Q: What is the target, and where does the binder sit?

A: It is the LiaF-like C-terminal domain-containing protein of Mucilaginibacter, possibly just one domain. The binder, a nanobody, is modelled against several strands and their adjoining loops. All structures and binding effects here are computed and would need confirming by experiment.

Q: The target sequence is: MINTAIPFAANPTDSIDSNTVFGEVRKIIISKDFKGGKINNVFGKTELDFTNADIHGLAVLDISETFGETIIIVPEDWRVETDQTLIMATYEDNRQAGAQNINHNKVLIITGCSIFASIKVVRRQY

The starting nanobody, numbered sequentially rather than by an antibody scheme, is: QVQLQESGGGLVQAGGSLRLSCAASGTISSRDVMGWYRQAPGKEREFVATILSSGRTLYADSVKGRFTISRDNAKNTVYLQMNSLKPEDTAVYYCAVVNLGADPYPPFYLYWGQGTQVTVSS

Predicted starting complex, target first:
Amino acid sequence: MINTAIPFAANPTDSIDSNTVFGEVRKIIISKDFKGGKINNVFGKTELDFTNADIHGLAVLDISETFGETIIIVPEDWRVETDQTLIMATYEDNRQAGAQNINHNKVLIITGCSIFASIKVVRRQY
Amino acid sequence: QVQLQESGGGLVQAGGSLRLSCAASGTISSRDVMGWYRQAPGKEREFVATILSSGRTLYADSVKGRFTISRDNAKNTVYLQMNSLKPEDTAVYYCAVVNLGADPYPPFYLYWGQGTQVTVSS
């Protein structure tokens, strides 16, 4: 059987896209079943705020970044993993080591490629 | 569009093994993320395993060491080898593909199979 229909279609509010060329973008994500998305950042700054979002299983965030900066703010219990290709670029996950209550059914994969750029995963401060 | 064909489910005794397969066709990229989820009656769908474009594998803690995910890129097929099966593994297993495409631009798509039943009797 060829399955051309999507049995569990992604809700448009459960995914993001962002294309930034010169500028700063801040997106607040409130999806309670976030699925992922695609970010393209060239000479820009992007902040993604997941403080009030949730994941049930795996979400994949594909970030293509050149001469840019991306800050990703996540709840403390998310498991964040990177599969990024870094070329003269940095990836930092500064959530505290030993943080309690990591929920292994809330996994965020950061993939894609960063060139002369940075990605930083942080906790939101109150 | 992406089409998914699942196979390999069935009834098995505790301690036994099954191998699930999911063939993906249509517009598939090597960057696409393929994996498996499962849902038992009355429970939330849960992540089981995924294989990343780099070849790295990730597993839910409940299956680590017992299940192995692999991918044959020539066939666009992902496999889940399930060993040492327990009654708690009983669920409908769904293949999933996160379709990223060859470039960084939208759209982002998530495709699911129709699922295959795995039943583990004691």

What do the binder changes L52V in CDR2 and D103E in CDR3 do?

A: Predicted binding is greatly reduced, so the start remains the baseline, our best design so far. Binder Leu52 rests against target Asp83 and Ile109, while Asp103 hydrogen-bonds through its backbone to target Lys38. The mutant cannot be placed reliably, so it is only an inference that valine is too short.

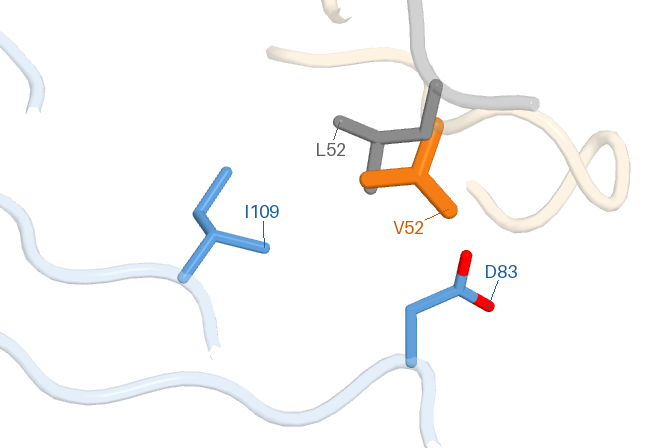
L52V is shown near target Asp83 and Ile109, with the old side chain gray, the new orange and target residues blue. These views use one predicted model apiece and draw its polar contacts as dashes; a bond that most other predictions lack is treated as absent in the text.

Q: What about S53D in CDR2 with D103F?

A: This also greatly reduces predicted binding. Binder position 53 still only grazes target Asp83, while phenylalanine lies against target Asn19, Lys38 and Asn40. Placing one acid near another may be costly.

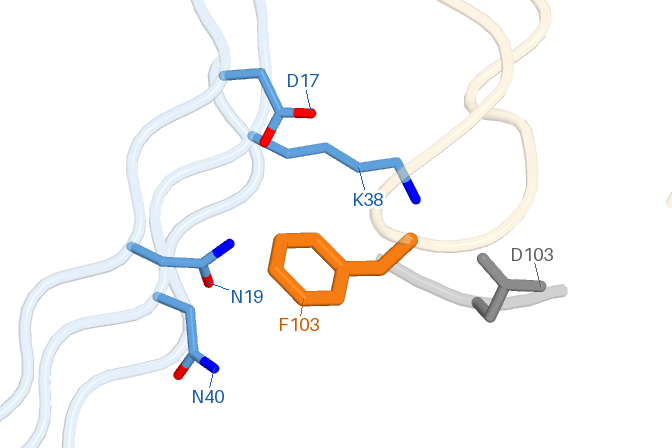
D103F is shown near target Asn19, Lys38 and Asn40, with the old binder overlaid on the new pose.

Q: And the CDR3 changes P104N and P106E?

A: Predicted binding is improved, and this mutant becomes the baseline. Asparagine settles against target Ser64, which proline only brushed. Position 106 trades contact with target Asp17 for a backbone hydrogen bond to target Lys38. Removing prolines frees the backbone, plausibly helping the loop fit.

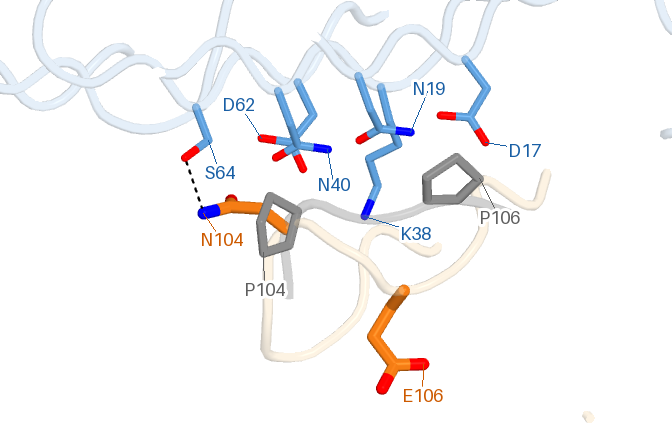
P104N and P106E appear with target Asp17, Lys38 and Ser64.

Q: How do L100R and P107N fare in the same loop?

A: They reduce predicted binding. Leucine touched target Val60 and Asp62 and made a backbone bond to target Lys38; arginine loses these and brings a like charge beside that lysine. Asparagine hardly reaches target Ser15, and the binder shifts.

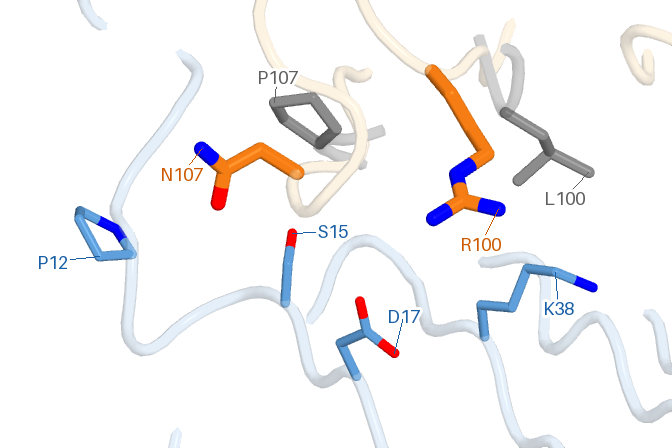
L100R and P107N appear near target Ser15 and Lys38, with the old binder overlaid on the new pose.

Q: What happens with L58N and Y59F in CDR2?

A: Predicted binding is reduced. Binder position 58 leaves target Glu81 to hydrogen-bond with target Arg79 and touch target Val107. Position 59 loses its backbone bond to that arginine, probably through the accompanying shift in pose, since the bond never used tyrosine's hydroxyl.

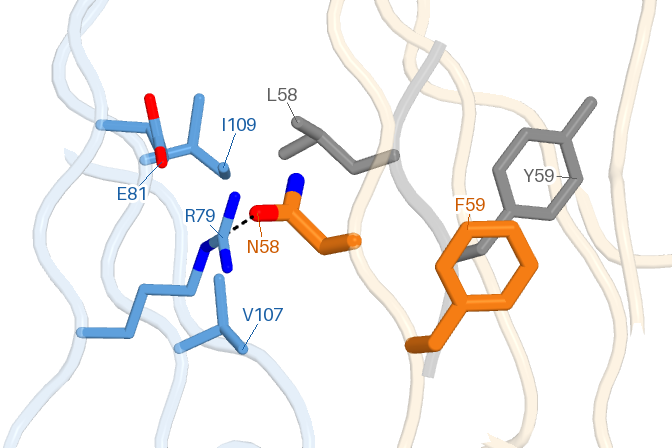
L58N and Y59F are shown with target Arg79, Glu81 and Val107.

Q: And E106P with F108S in CDR3?

A: Predicted binding is sharply reduced. Proline loses the backbone bond to target Lys38. Phenylalanine covered the target stretch from Lys35 to Lys38, whereas serine offers just a hydrogen bond to the Lys35 backbone, probably a poor substitute for that broad packing.

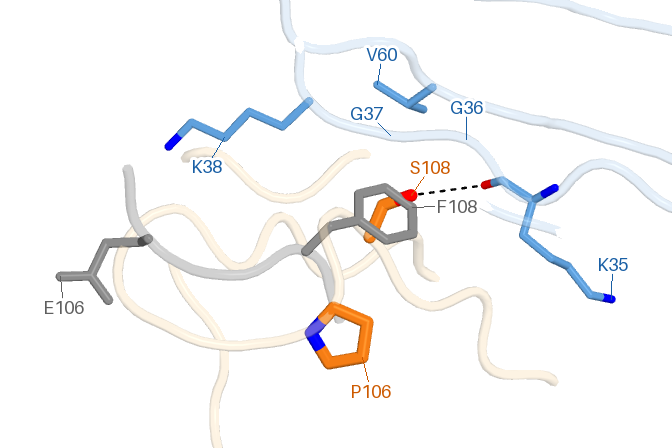
F108S and E106P appear beside target Lys35, Gly36, Gly37 and Lys38.

Q: What about V33A in CDR1 with E106D?

A: The pair greatly reduces predicted binding. Alanine gives up a faint contact with target Val60, and aspartate keeps the backbone bond to target Lys38. These local differences explain little, though binder Ser53 and Ser54 also lose backbone bonds to target Asp83.

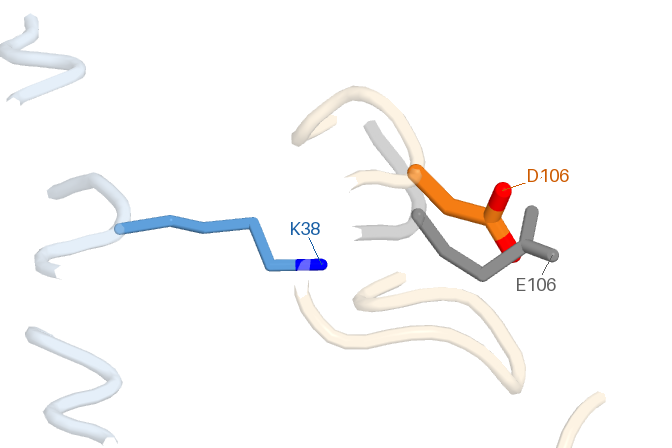
E106D is shown beside target Lys38.

Q: How does CDR2 respond to L52A and R56S?

A: Predicted binding is greatly reduced, with no dependable pose. Binder Arg56 formed a salt bridge with target Glu81 and bonded to the backbone of target Thr82. Serine lacks that charge and reach, and alanine probably cannot reproduce leucine's packing against target Ile109.

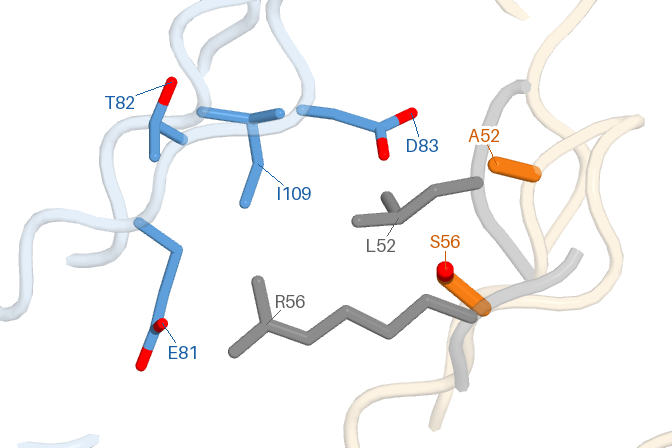
R56S and L52A are overlaid on the earlier pose, near target Glu81, Thr82, Asp83 and Ile109.

Q: And L52G with N104H?

A: Again predicted binding is strongly reduced, and the binder's placement is uncertain. Glycine removes the side chain that met target Asp83 and Ile109. Histidine may also fit less well than asparagine against target Ser64.

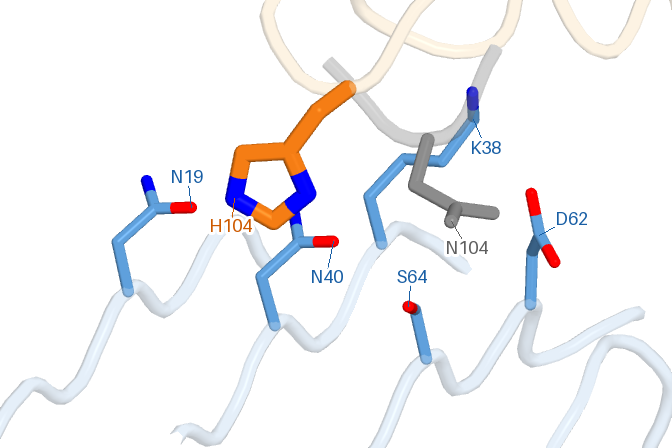
N104H is overlaid on the earlier pose, near target Asn40, Asp62 and Ser64.

Q: What do V98I and F108I do in CDR3?

A: They improve predicted binding and enter the baseline. The pose shifts, and both isoleucines meet target Phe8, a suitable partner for nonpolar side chains. Binder Ile98 retains contact with target Val60, while Ile108 stays against target Gly37 and Lys38 and pairs its backbone with that of Phe8. Their contributions cannot be separated.

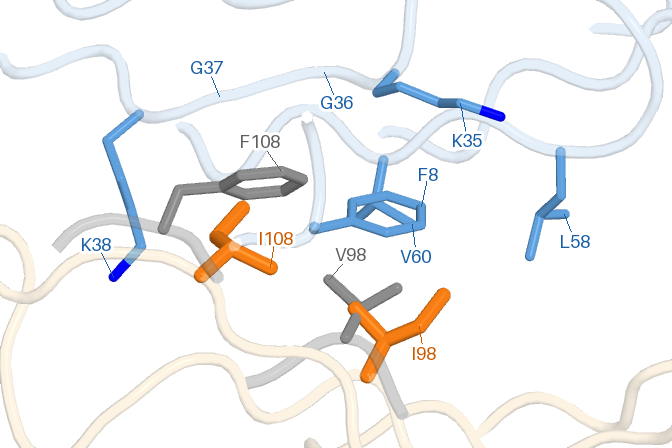
F108I and V98I appear with target Phe8, Gly37, Lys38 and Val60.

Q: What about R31S in CDR1 with L110R in CDR3?

A: Predicted binding is greatly reduced. Serine loses the salt bridge to target Asp62. Leucine packed against target Ile6 and Phe8 and paired with the Ile6 backbone; arginine instead bonds to the backbone of target Leu58. The binder shifts and loses other contacts with target Phe8, but which loss matters is unclear.

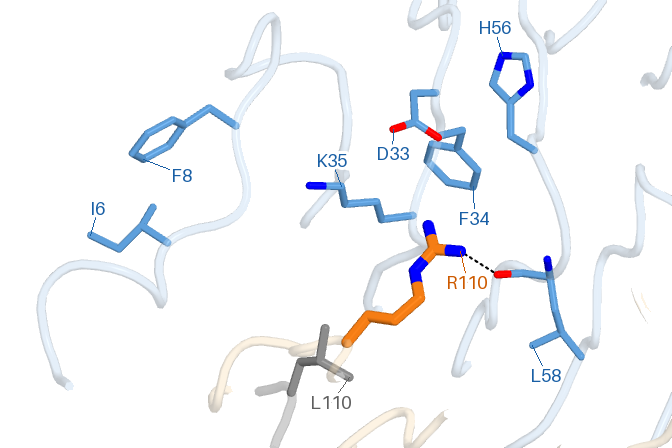
L110R is shown with target Ile6, Phe8 and Leu58.

Q: And L110R paired with V33I?

A: Here predicted binding is improved, giving a new baseline. Isoleucine sits against target Val60, which valine scarcely reached. Arginine, a long hydrogen-bond donor, leaves target Ile6 and Phe8 for the backbones of target Lys35 and Leu58. Binder framework Glu44 also gains bonds to target His56 and Asn105. How an L110R mutant fares evidently depends on the accompanying change.

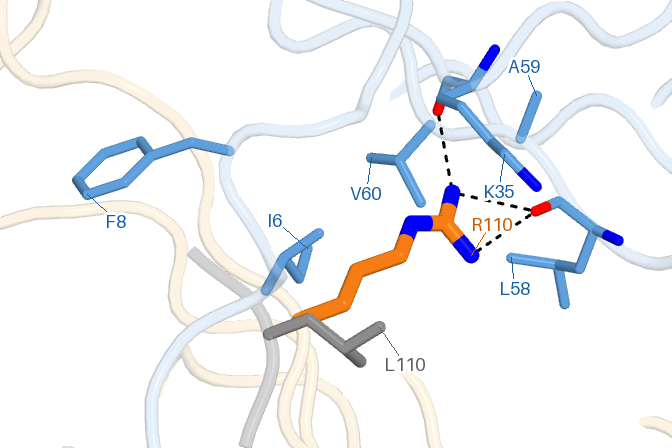
L110R appears with target Lys35, Leu58 and Val60.

Q: What follows from R31Y and Y59S?

A: Predicted binding is essentially unchanged, and the baseline stays. Serine keeps the backbone bond to target Arg79, while tyrosine finds no steady partner. The salt bridge to target Asp62 disappears, so its loss alone seems unlikely to explain the R31S mutant.

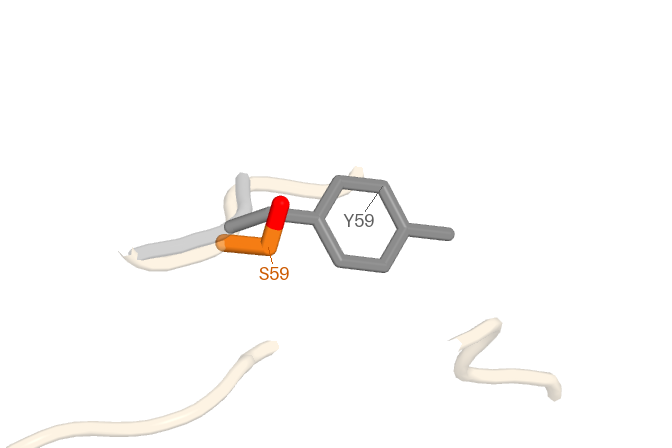
Y59S is shown with no target residue near enough to draw.

Q: How about L58P with D103N?

A: This mutant has reduced predicted binding. Binder position 58 moves from target Glu81 to target Arg79 and Val107, and asparagine preserves the backbone bond to target Lys38. Binder Glu44 loses its hydrogen bonds, and binder Lys64 approaches the like charge of target Arg79; either could contribute.

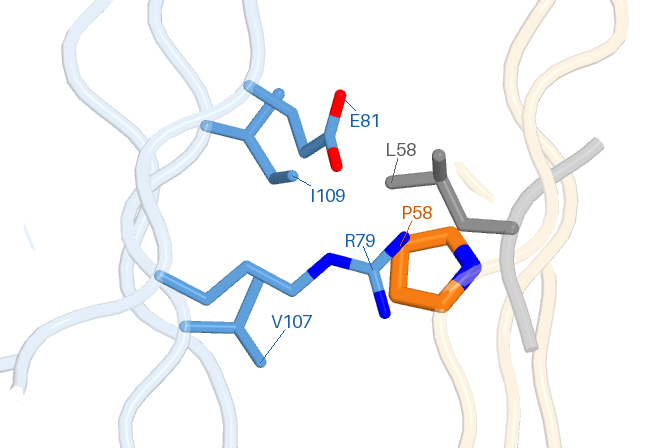
L58P appears among target Arg79, Glu81 and Val107.

Q: And E106P with R110I?

A: Predicted binding is much reduced. Proline keeps a backbone bond to target Lys38 this time, and isoleucine exchanges arginine's bonds for contacts with target Ile6 and Phe8. Binder Asn104 and Tyr105 both lose contacts with target Asn40, suggesting a less well seated CDR3.

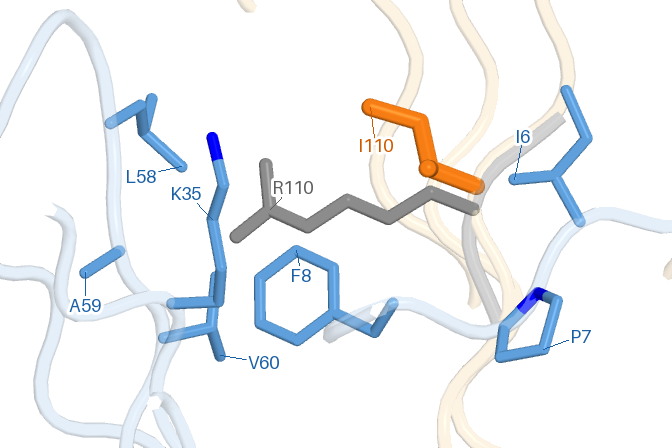
R110I is shown with target Ile6, Phe8, Lys35 and Leu58.

Q: What do I108Y and Y111M do in CDR3?

A: Together they greatly reduce predicted binding. Tyrosine keeps isoleucine's contacts, adding target Gly36 and a bond to the backbone of target Gly37. However, methionine loses the old ring's contact with target Ala5, and framework packing on target Leu58 and Val107 is disturbed. Those losses may outweigh the gains.

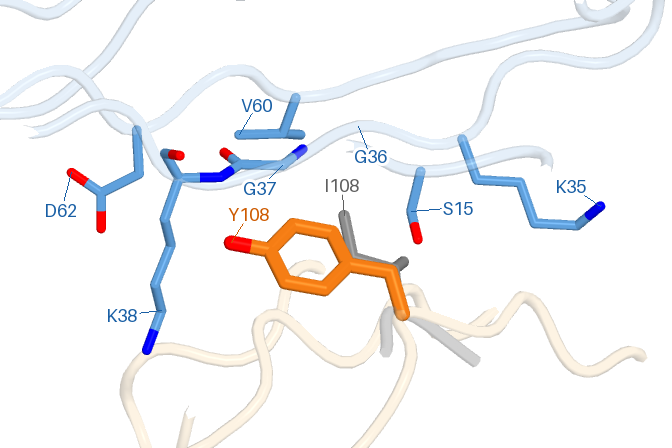
I108Y appears near target Gly36, Gly37 and Lys38, with the old binder overlaid on the new pose.

Q: And R56Y with D103S?

A: Predicted binding is reduced. Tyrosine touches target Glu81 and hydrogen-bonds to target Arg79, but sacrifices the salt bridge and the bond to target Thr82. Serine maintains the backbone bond to target Lys38. Lost charge pairing may matter, as may the bonds binder Glu44 again loses.

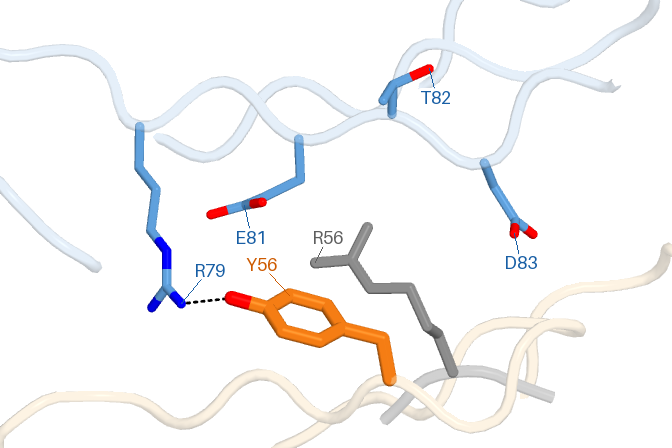
R56Y is shown with target Arg79, Glu81 and Thr82.

Q: Which design is best overall?

A: The baseline carrying V33I, V98I, P104N, P106E, F108I and L110R. Its predicted binding is greatly improved over the start, and its interface is modelled confidently.

Its sequence is: QVQLQESGGGLVQAGGSLRLSCAASGTISSRDIMGWYRQAPGKEREFVATILSSGRTLYADSVKGRFTISRDNAKNTVYLQMNSLKPEDTAVYYCAVINLGADNYEPIYRYWGQGTQVTVSS

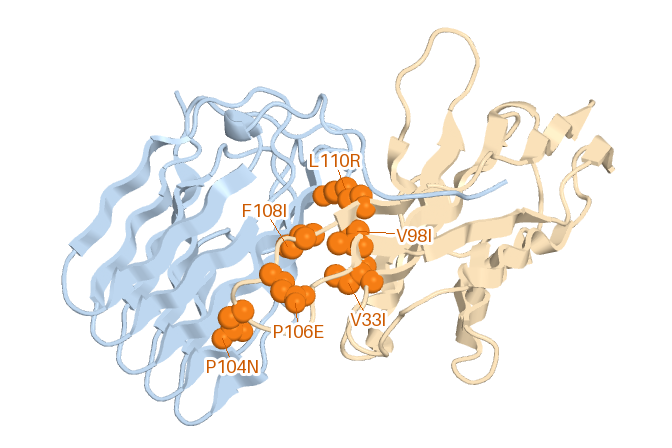
The whole final complex shows the target in pale blue, the binder in pale orange and side chains differing from the start as orange spheres.

Q: What does this target want from a binder?

A: In CDR2, the predictions favor Leu52 against target Asp83 and Ile109, with positively charged Arg56 and nonpolar Leu58 meeting target Glu81. They favor isoleucine at binder positions 33 and 98 around target Val60, and at 108 over target Gly37 and Lys38. Elsewhere in CDR3, they prefer polar Asn104 beside target Asn40 and Ser64, Glu106 bonding through its backbone to target Lys38, Arg110 reaching the target backbone, and aromatic Tyr111 against target Ala5.

They disfavor shrinking binder Leu52, removing the charge at 56, placing arginine at 100, or putting proline or aspartate at 106. Every mutant replacing binder Asp103 also fares worse, even when its backbone bond survives. Because the changes come in pairs, these preferences describe combinations more securely than single residues.